A nanobody against a phage XkdN-like protein

The starting design is a nanobody that rests its CDR3 loop against a mostly helical surface of a phage XkdN-like protein, with help from CDR2 and the framework. The structures are computed, and every effect on binding comes from a calculation rather than an experiment.

Target sequence: MQEAFYKENAKAFRERECSIAPRFQRDGKEMLWKIRAISQAENAEIWKKSGEDPKRYESMVLAASVVFPDLKGADLQDSYGVMGAENLLEKMLTAGEFASLQEAVEAVNQ

Starting nanobody: QVQLQESGGGLVQAGGSLRLSCAASGSNFEDLSMGWYRQAPGKQRELLASITTDGKIKYADSVKDRFTISRDNAKNTVYLQINSLKPEDTAVYYCNSLEEGPSGLLRSYWGQGTQVTVSS

Folding the sequences together gives this model.
Amino acid sequence: MQEAFYKENAKAFRERECSIAPRFQRDGKEMLWKIRAISQAENAEIWKKSGEDPKRYESMVLAASVVFPDLKGADLQDSYGVMGAENLLEKMLTAGEFASLQEAVEAVNQ
Amino acid sequence: QVQLQESGGGLVQAGGSLRLSCAASGSNFEDLSMGWYRQAPGKQRELLASITTDGKIKYADSVKDRFTISRDNAKNTVYLQINSLKPEDTAVYYCNSLEEGPSGLLRSYWGQGTQVTVSS
């Protein structure tokens, strides 16, 4: 039935909780990251906003896909001395953690 | 998997020219958009030129009169002709390719870079 395709009857985009960077802990427990799928409209807008620059696009796609932690939080960005969620990711994550986030984002969008 | 191999860098005197090459393998080259970037010590990597699958070209304003990008689909190679070189052009020059990945997100691949050093 066509009504199944109405927005109000569709399930929300996938979200997953993942281990990305175990060194972020509270009370001795790793803080999991929450990752969401993005729409094709979001993907296209990110590419445009990146200035069609693959390096910027990579960080911006990851930043848009993270639900938790709140990468747009001013206090979090200030603690790393950056502005912008994509710049925050590049500063706060090791190369391996960044790669792990890329893998998780790829998986959630499939 | 796309693998990129840059070549053609080296030491050159100011006013000189070099032709950089980037050979691609591991994917259908005709489906790749290609770009050239550079990174000088202590600076961020910057886009210099790009060429799409259908041949549309863009240049950074800083180099548009001196640099020329081209592609040869038969040789799976993209080129950057860099003329009228200045000492401030000294940097590592990187090739990049871009394609749509299996999730629909864009995937990029980078070469190892080739050093260009311009002496006065």

Numbering runs sequentially along each chain, not by an antibody scheme. In the nanobody's CDR3, L105 nestles among target I38, N43, V61 and N109, while L98 and L106 both lean on target W47. The nanobody's S103 hydrogen-bonds to target E106, and its K58 forms a salt bridge with target E52. This design is our current lead, and each variant is made from the lead and compared with it.

We begin with L105→V in CDR3, and the modelled interface deteriorates. Leucine touches target I38, N43, V61 and N109; with valine, the nanobody has no reliable placement. Valine is still hydrophobic, but it is shorter and branches next to the backbone, so it may fall short of those partners.

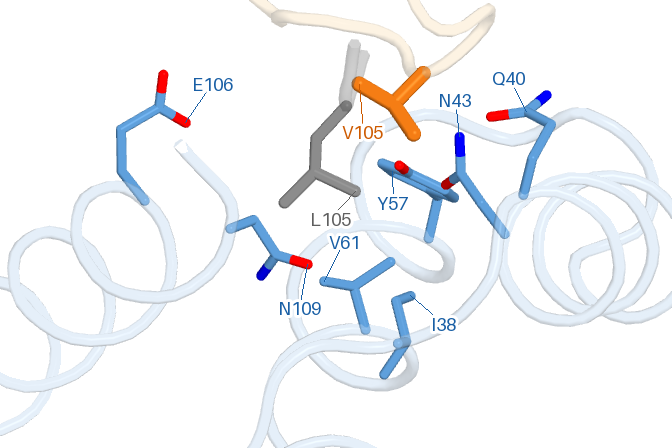
L105→V, overlaid on the earlier pose near I38, N43, V61 and N109, with the old side chain gray, the new one orange and target residues blue. In every panel, a dashed line is a polar contact in that particular model; the discussion ignores those that don't recur across predictions.

At the same position, L105→N is predicted to weaken binding. The pose again becomes uncertain. Asparagine branches where leucine does but ends in a polar amide, probably a poor partner for target I38 and V61. Leucine stays.

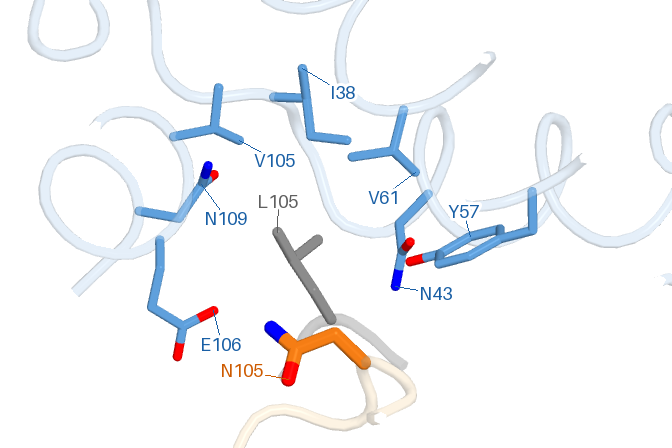
L105→N, superimposed on the earlier pose among target I38, N43, V61 and N109.

With S103→L, also in CDR3, predicted affinity falls. Serine hydrogen-bonds to target E106 through both side chain and backbone, and touches N109 and Q110. The variant has no dependable pose, plausibly because leucine puts a bulky hydrocarbon in polar surroundings and has no hydroxyl to offer the glutamate.

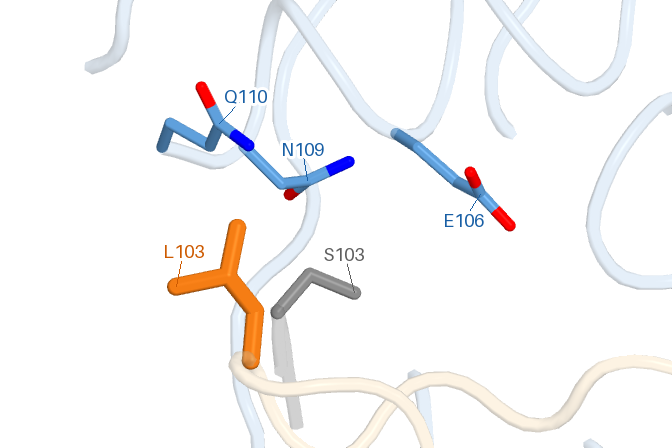
S103→L beside target E106, N109 and Q110.

Over in CDR2, K58→Y makes the modelled interface deteriorate. Lysine pairs with target E52, and a neutral tyrosine cannot replace that charge. No convincing pose emerges, which suggests that the salt bridge helps position the nanobody.

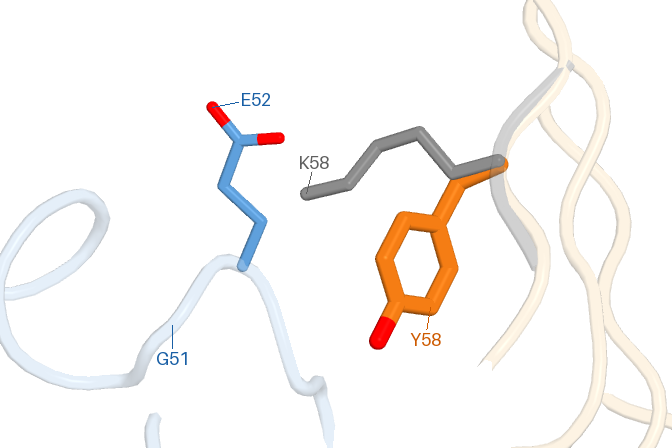
K58→Y, laid onto the earlier pose next to target G51 and E52.

Back in CDR3, L106→R is predicted to strengthen binding. Like leucine, arginine lies against target W47 and Y57 and keeps a backbone hydrogen bond to Y57. The new contact is elsewhere, a hydrogen bond from framework Y37 to target D53. Arginine's flat, charged tip generally suits aromatic rings, and it may seat the nanobody a little differently. This variant becomes the current lead.

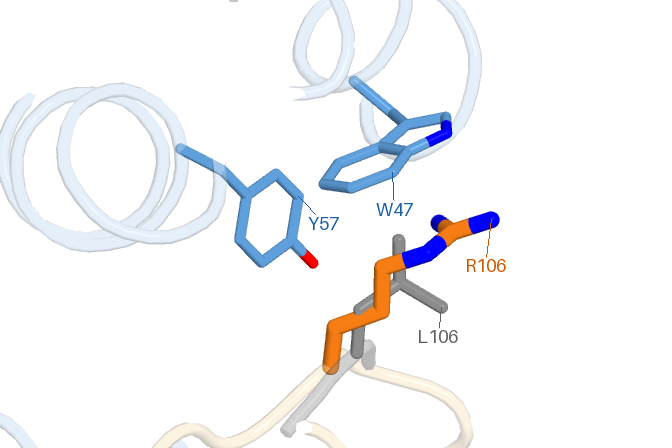
L106→R with target W47 and Y57.

Next is N96→A at the base of CDR3, and predicted affinity falls. In the lead, asparagine only grazes target P54, and alanine makes no lasting contact at all. Framework R45 also loses touch with target K55, so N96 may help support the surrounding surface.

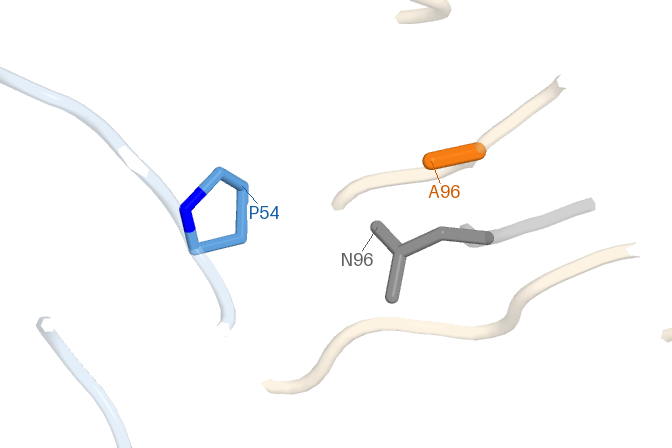
N96→A near target P54.

The CDR3 pair G104→L/L105→I makes the modelled interface deteriorate sharply. In the lead, the glycine backbone hydrogen-bonds to target N43 and the leucine occupies the patch around I38 and V61. The variant cannot be placed with confidence. Added bulk at 104 or altered branching at 105 could be responsible, and we cannot separate them.

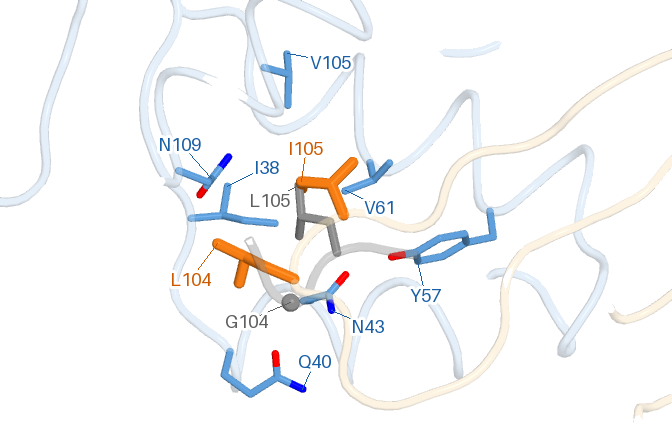
G104→L/L105→I near target I38, N43, V61 and N109.

For G101→N in CDR3, predicted affinity falls steeply. Glycine merely brushes target E106, yet the variant has no reliable pose. So faint a contact does not explain so large an effect, and we keep the lead.

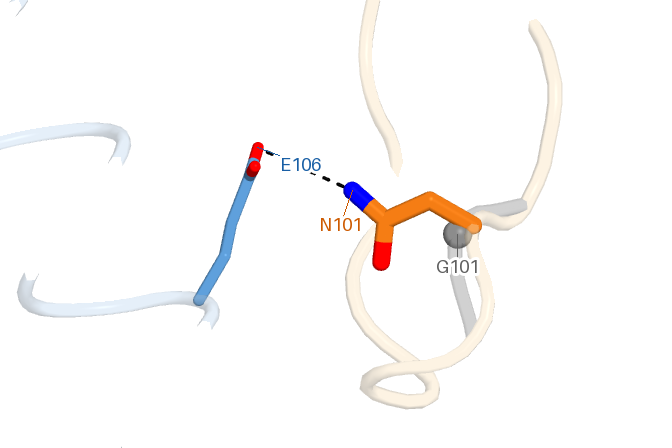
G101→N beside target E106.

The conservative swap S103→T is predicted to weaken binding. In the current lead, serine hydrogen-bonds to target E106 and touches N109; with threonine the pose is uncertain. The hydroxyl is still there, but the extra methyl may not fit the geometry those hydrogen bonds require.

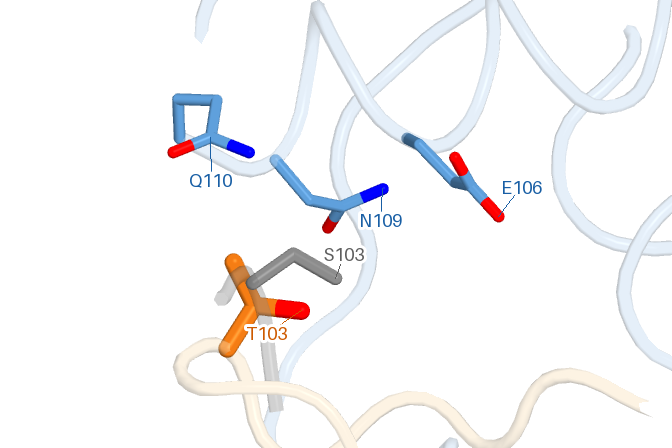
S103→T among target E106, N109 and Q110.

With G101→L/P102→S in CDR3, the modelled interface improves. Leucine rests against target E106, which glycine hardly reached. Proline skimmed E106 and Q110, and serine skims only Q110. Meanwhile the nanobody's R107 gains contact with target Q102 and a salt bridge to E106, while its S103 loses a hydrogen bond to E106 and its L105 loses touch with V61.

The loop seems to have resettled, with arginine taking over the glutamate. Neither swap can claim the credit alone, and both join R106 in the current lead. Notice, though, that position 101 can hold a side chain, at least beside S102.

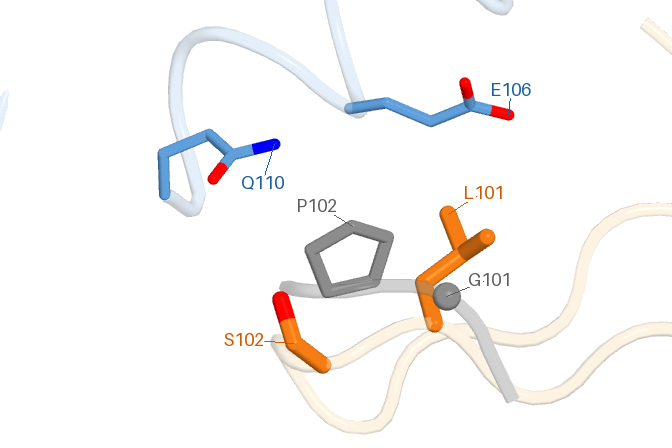
G101→L/P102→S with target E106 and Q110.

On this lead, G104→R lowers predicted affinity. The backbone hydrogen bond to target N43 survives, but the arginine side chain adds no contact, and the nanobody's R107 loses touch with target Q102. A large residue here probably disturbs the loop without giving anything back.

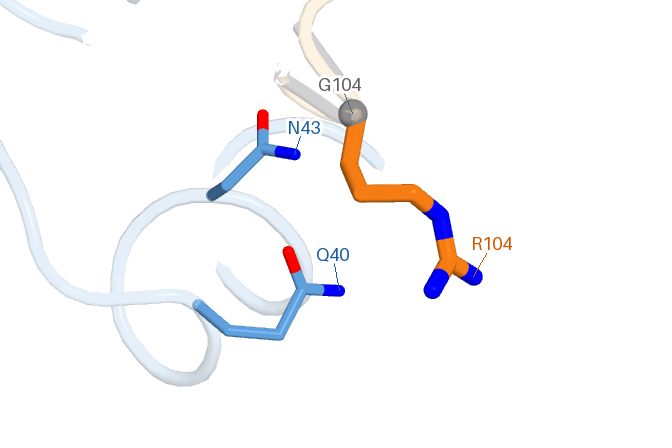
G104→R near target Q40 and N43.

R106→K keeps the positive charge, and the modelled interface deteriorates. Lysine retains the contacts with target W47 and Y57, including the backbone hydrogen bond. Elsewhere, the nanobody's N96 meets target P54, its R107 gains a salt bridge to E103, and its S108 hydrogen-bonds to E58. Against that, R107 no longer lies close along E106, and framework Y37 loses both its packing against target K55 and its hydrogen bond to that residue's backbone. Charge alone is apparently not enough; arginine's shape may matter too.

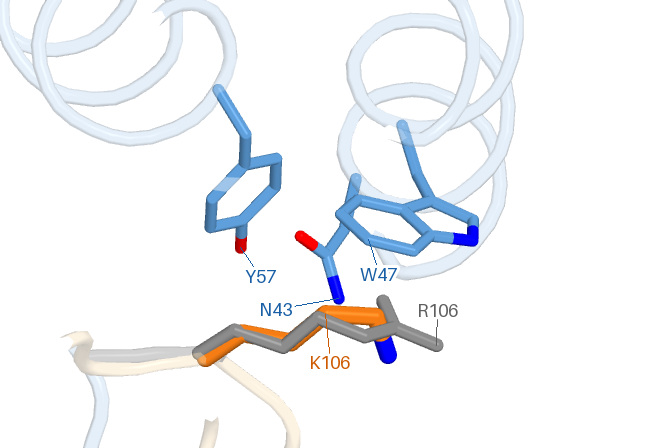
R106→K with target N43, W47 and Y57.

The reversion R106→L is predicted to weaken binding greatly. Leucine keeps the same contacts with target W47 and Y57, and the nanobody's S108 gains hydrogen bonds to target E58. But framework Y37 loses its hold on both D53 and K55 of the target. Across these residues at 106, the direct partners stay constant while Y37 changes, which suggests that arginine helps by setting how the framework meets the target.

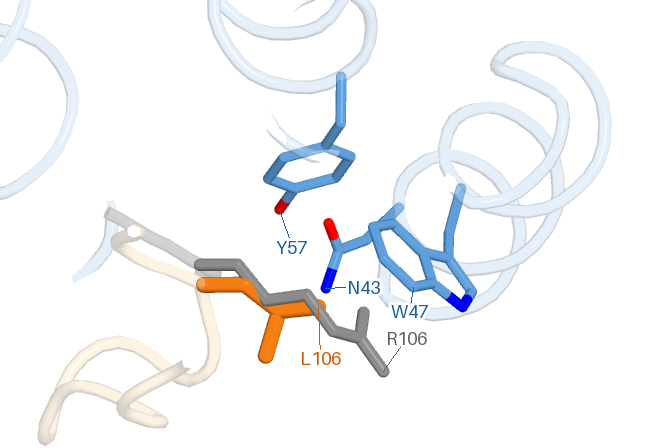
R106→L with target N43, W47 and Y57.

Combining G104→T/S108→F in CDR3 makes predicted affinity fall a long way. Glycine provided the backbone bond to target N43, and serine lay just within reach of P54 and E58. The variant has no trustworthy pose. Threonine could strain the loop, or the phenyl ring could crowd the target, but the pair does not tell us which.

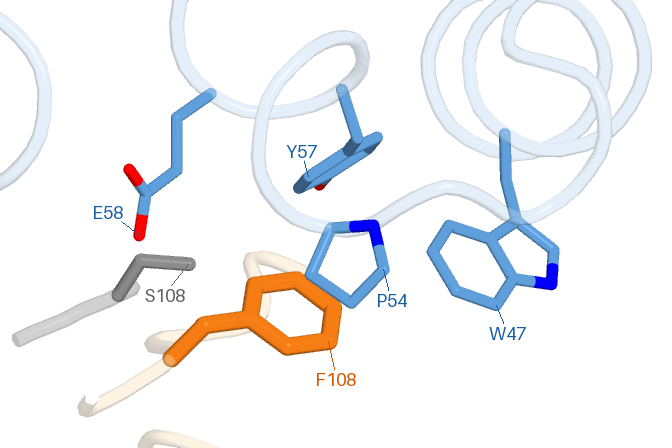
S108→F near target W47, P54, Y57 and E58.

With R106→L/S108→G, the modelled interface deteriorates severely. The lead has arginine against target W47 and Y57 and serine lightly touching P54 and E58; the variant has no settled placement. R106→L alone was already very costly, but it kept a pose in which S108 bonded to E58. Glycine may remove that fallback.

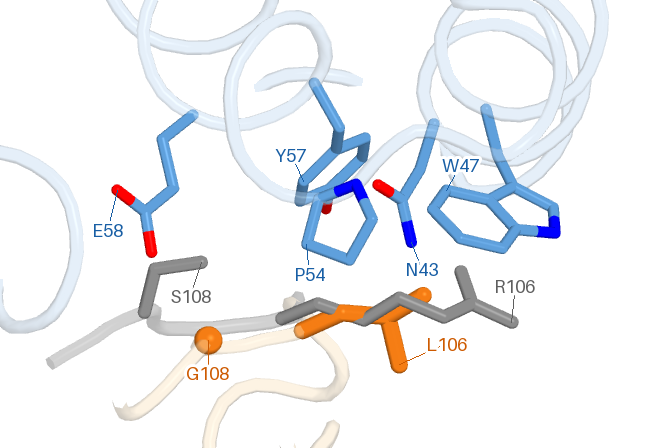
R106→L/S108→G near target W47, P54, Y57 and E58.

We return to S103→T, now alongside L101 and S102, and predicted affinity rises. Serine in this lead touches only target N109, whereas threonine reaches both N109 and Q110. The same swap was unfavorable when serine was hydrogen-bonded to E106. With those bonds gone, the extra methyl seems free to add packing, so a swap's effect can depend on its neighbors. T103 enters the current lead.

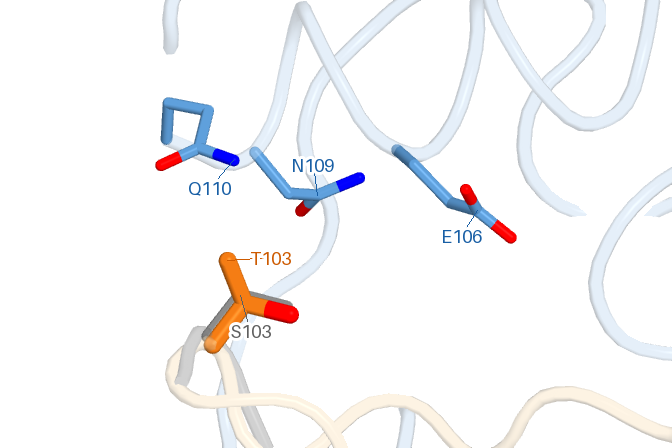
S103→T beside target E106, N109 and Q110.

L98→Y, in CDR3, is predicted to weaken binding. Tyrosine touches target W47 and P54 just as leucine does, so the contacts do not account for the loss. Perhaps the larger, stiffer ring fits less comfortably between them.

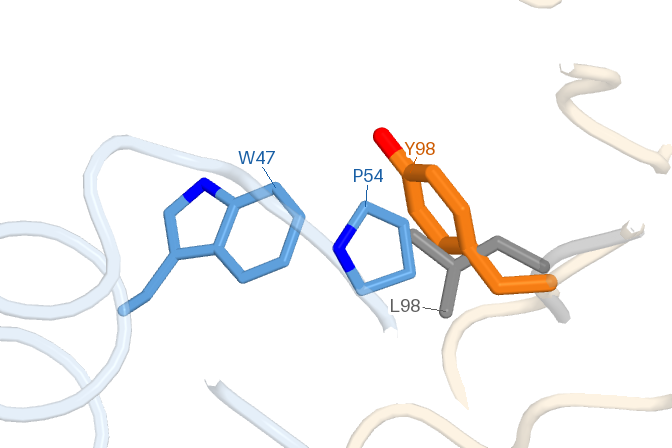
L98→Y with target W47 and P54.

For L105→Y, predicted affinity falls dramatically. Leucine sits against target I38, N43 and N109, and with tyrosine no credible pose is found. Taken with valine and asparagine, this suggests a site that is particular about size and shape as well as hydrophobicity.

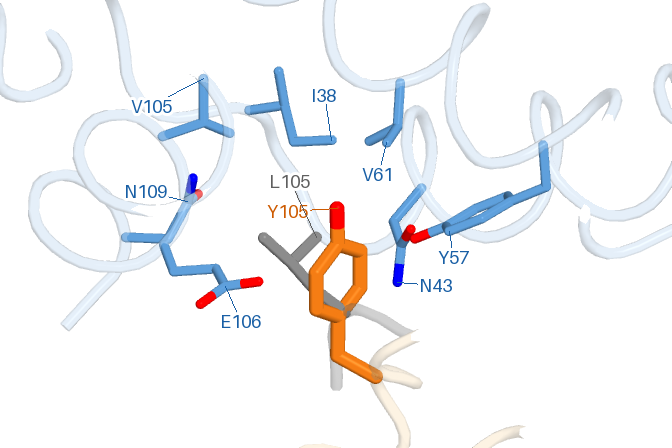
L105→Y, overlaid on the earlier pose among target I38, N43, V61 and N109.

The best design overall therefore carries G101→L/P102→S/S103→T/L106→R. Its modelled interface is much improved over the start, although the prediction is only moderately confident.

Final nanobody: QVQLQESGGGLVQAGGSLRLSCAASGSNFEDLSMGWYRQAPGKQRELLASITTDGKIKYADSVKDRFTISRDNAKNTVYLQINSLKPEDTAVYYCNSLEELSTGLRRSYWGQGTQVTVSS

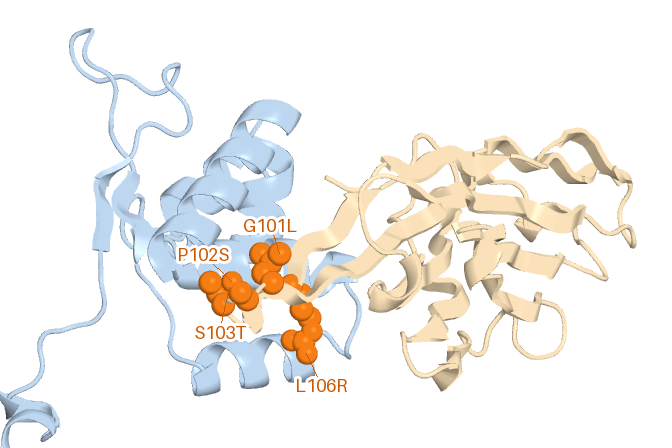
The whole final complex, with the target pale blue, the nanobody pale orange and the side chains changed from the start shown as orange spheres.

So what does this target want from a binder? At the center, the predictions favor leucine at nanobody position 105 against target I38, N43 and N109, leucine at 98 against W47 and P54, and arginine at 106 against W47 and Y57. Glycine is preferred at 104, where the backbone bonds to target N43.

On one flank, they favor the nanobody's L101 and S102 together, with R107 pairing with target E103 and E106. In that setting, threonine at 103 suits target N109 and Q110. On the other, they favor keeping the nanobody's N96 and a lysine at 58 for target E52. The framework takes part too, with Y37, R45, L47 and W110 gathered around target D53, K55 and E58.

The predictions argue against tyrosine at nanobody positions 58, 98 and 105, a shorter or polar residue at 105, lysine or leucine at 106, bulk at 104, leucine at 103 and asparagine at 101. They favor a closely fitted CDR3 that meets the target's glutamates with positive charge and lets framework Y37 keep its hold.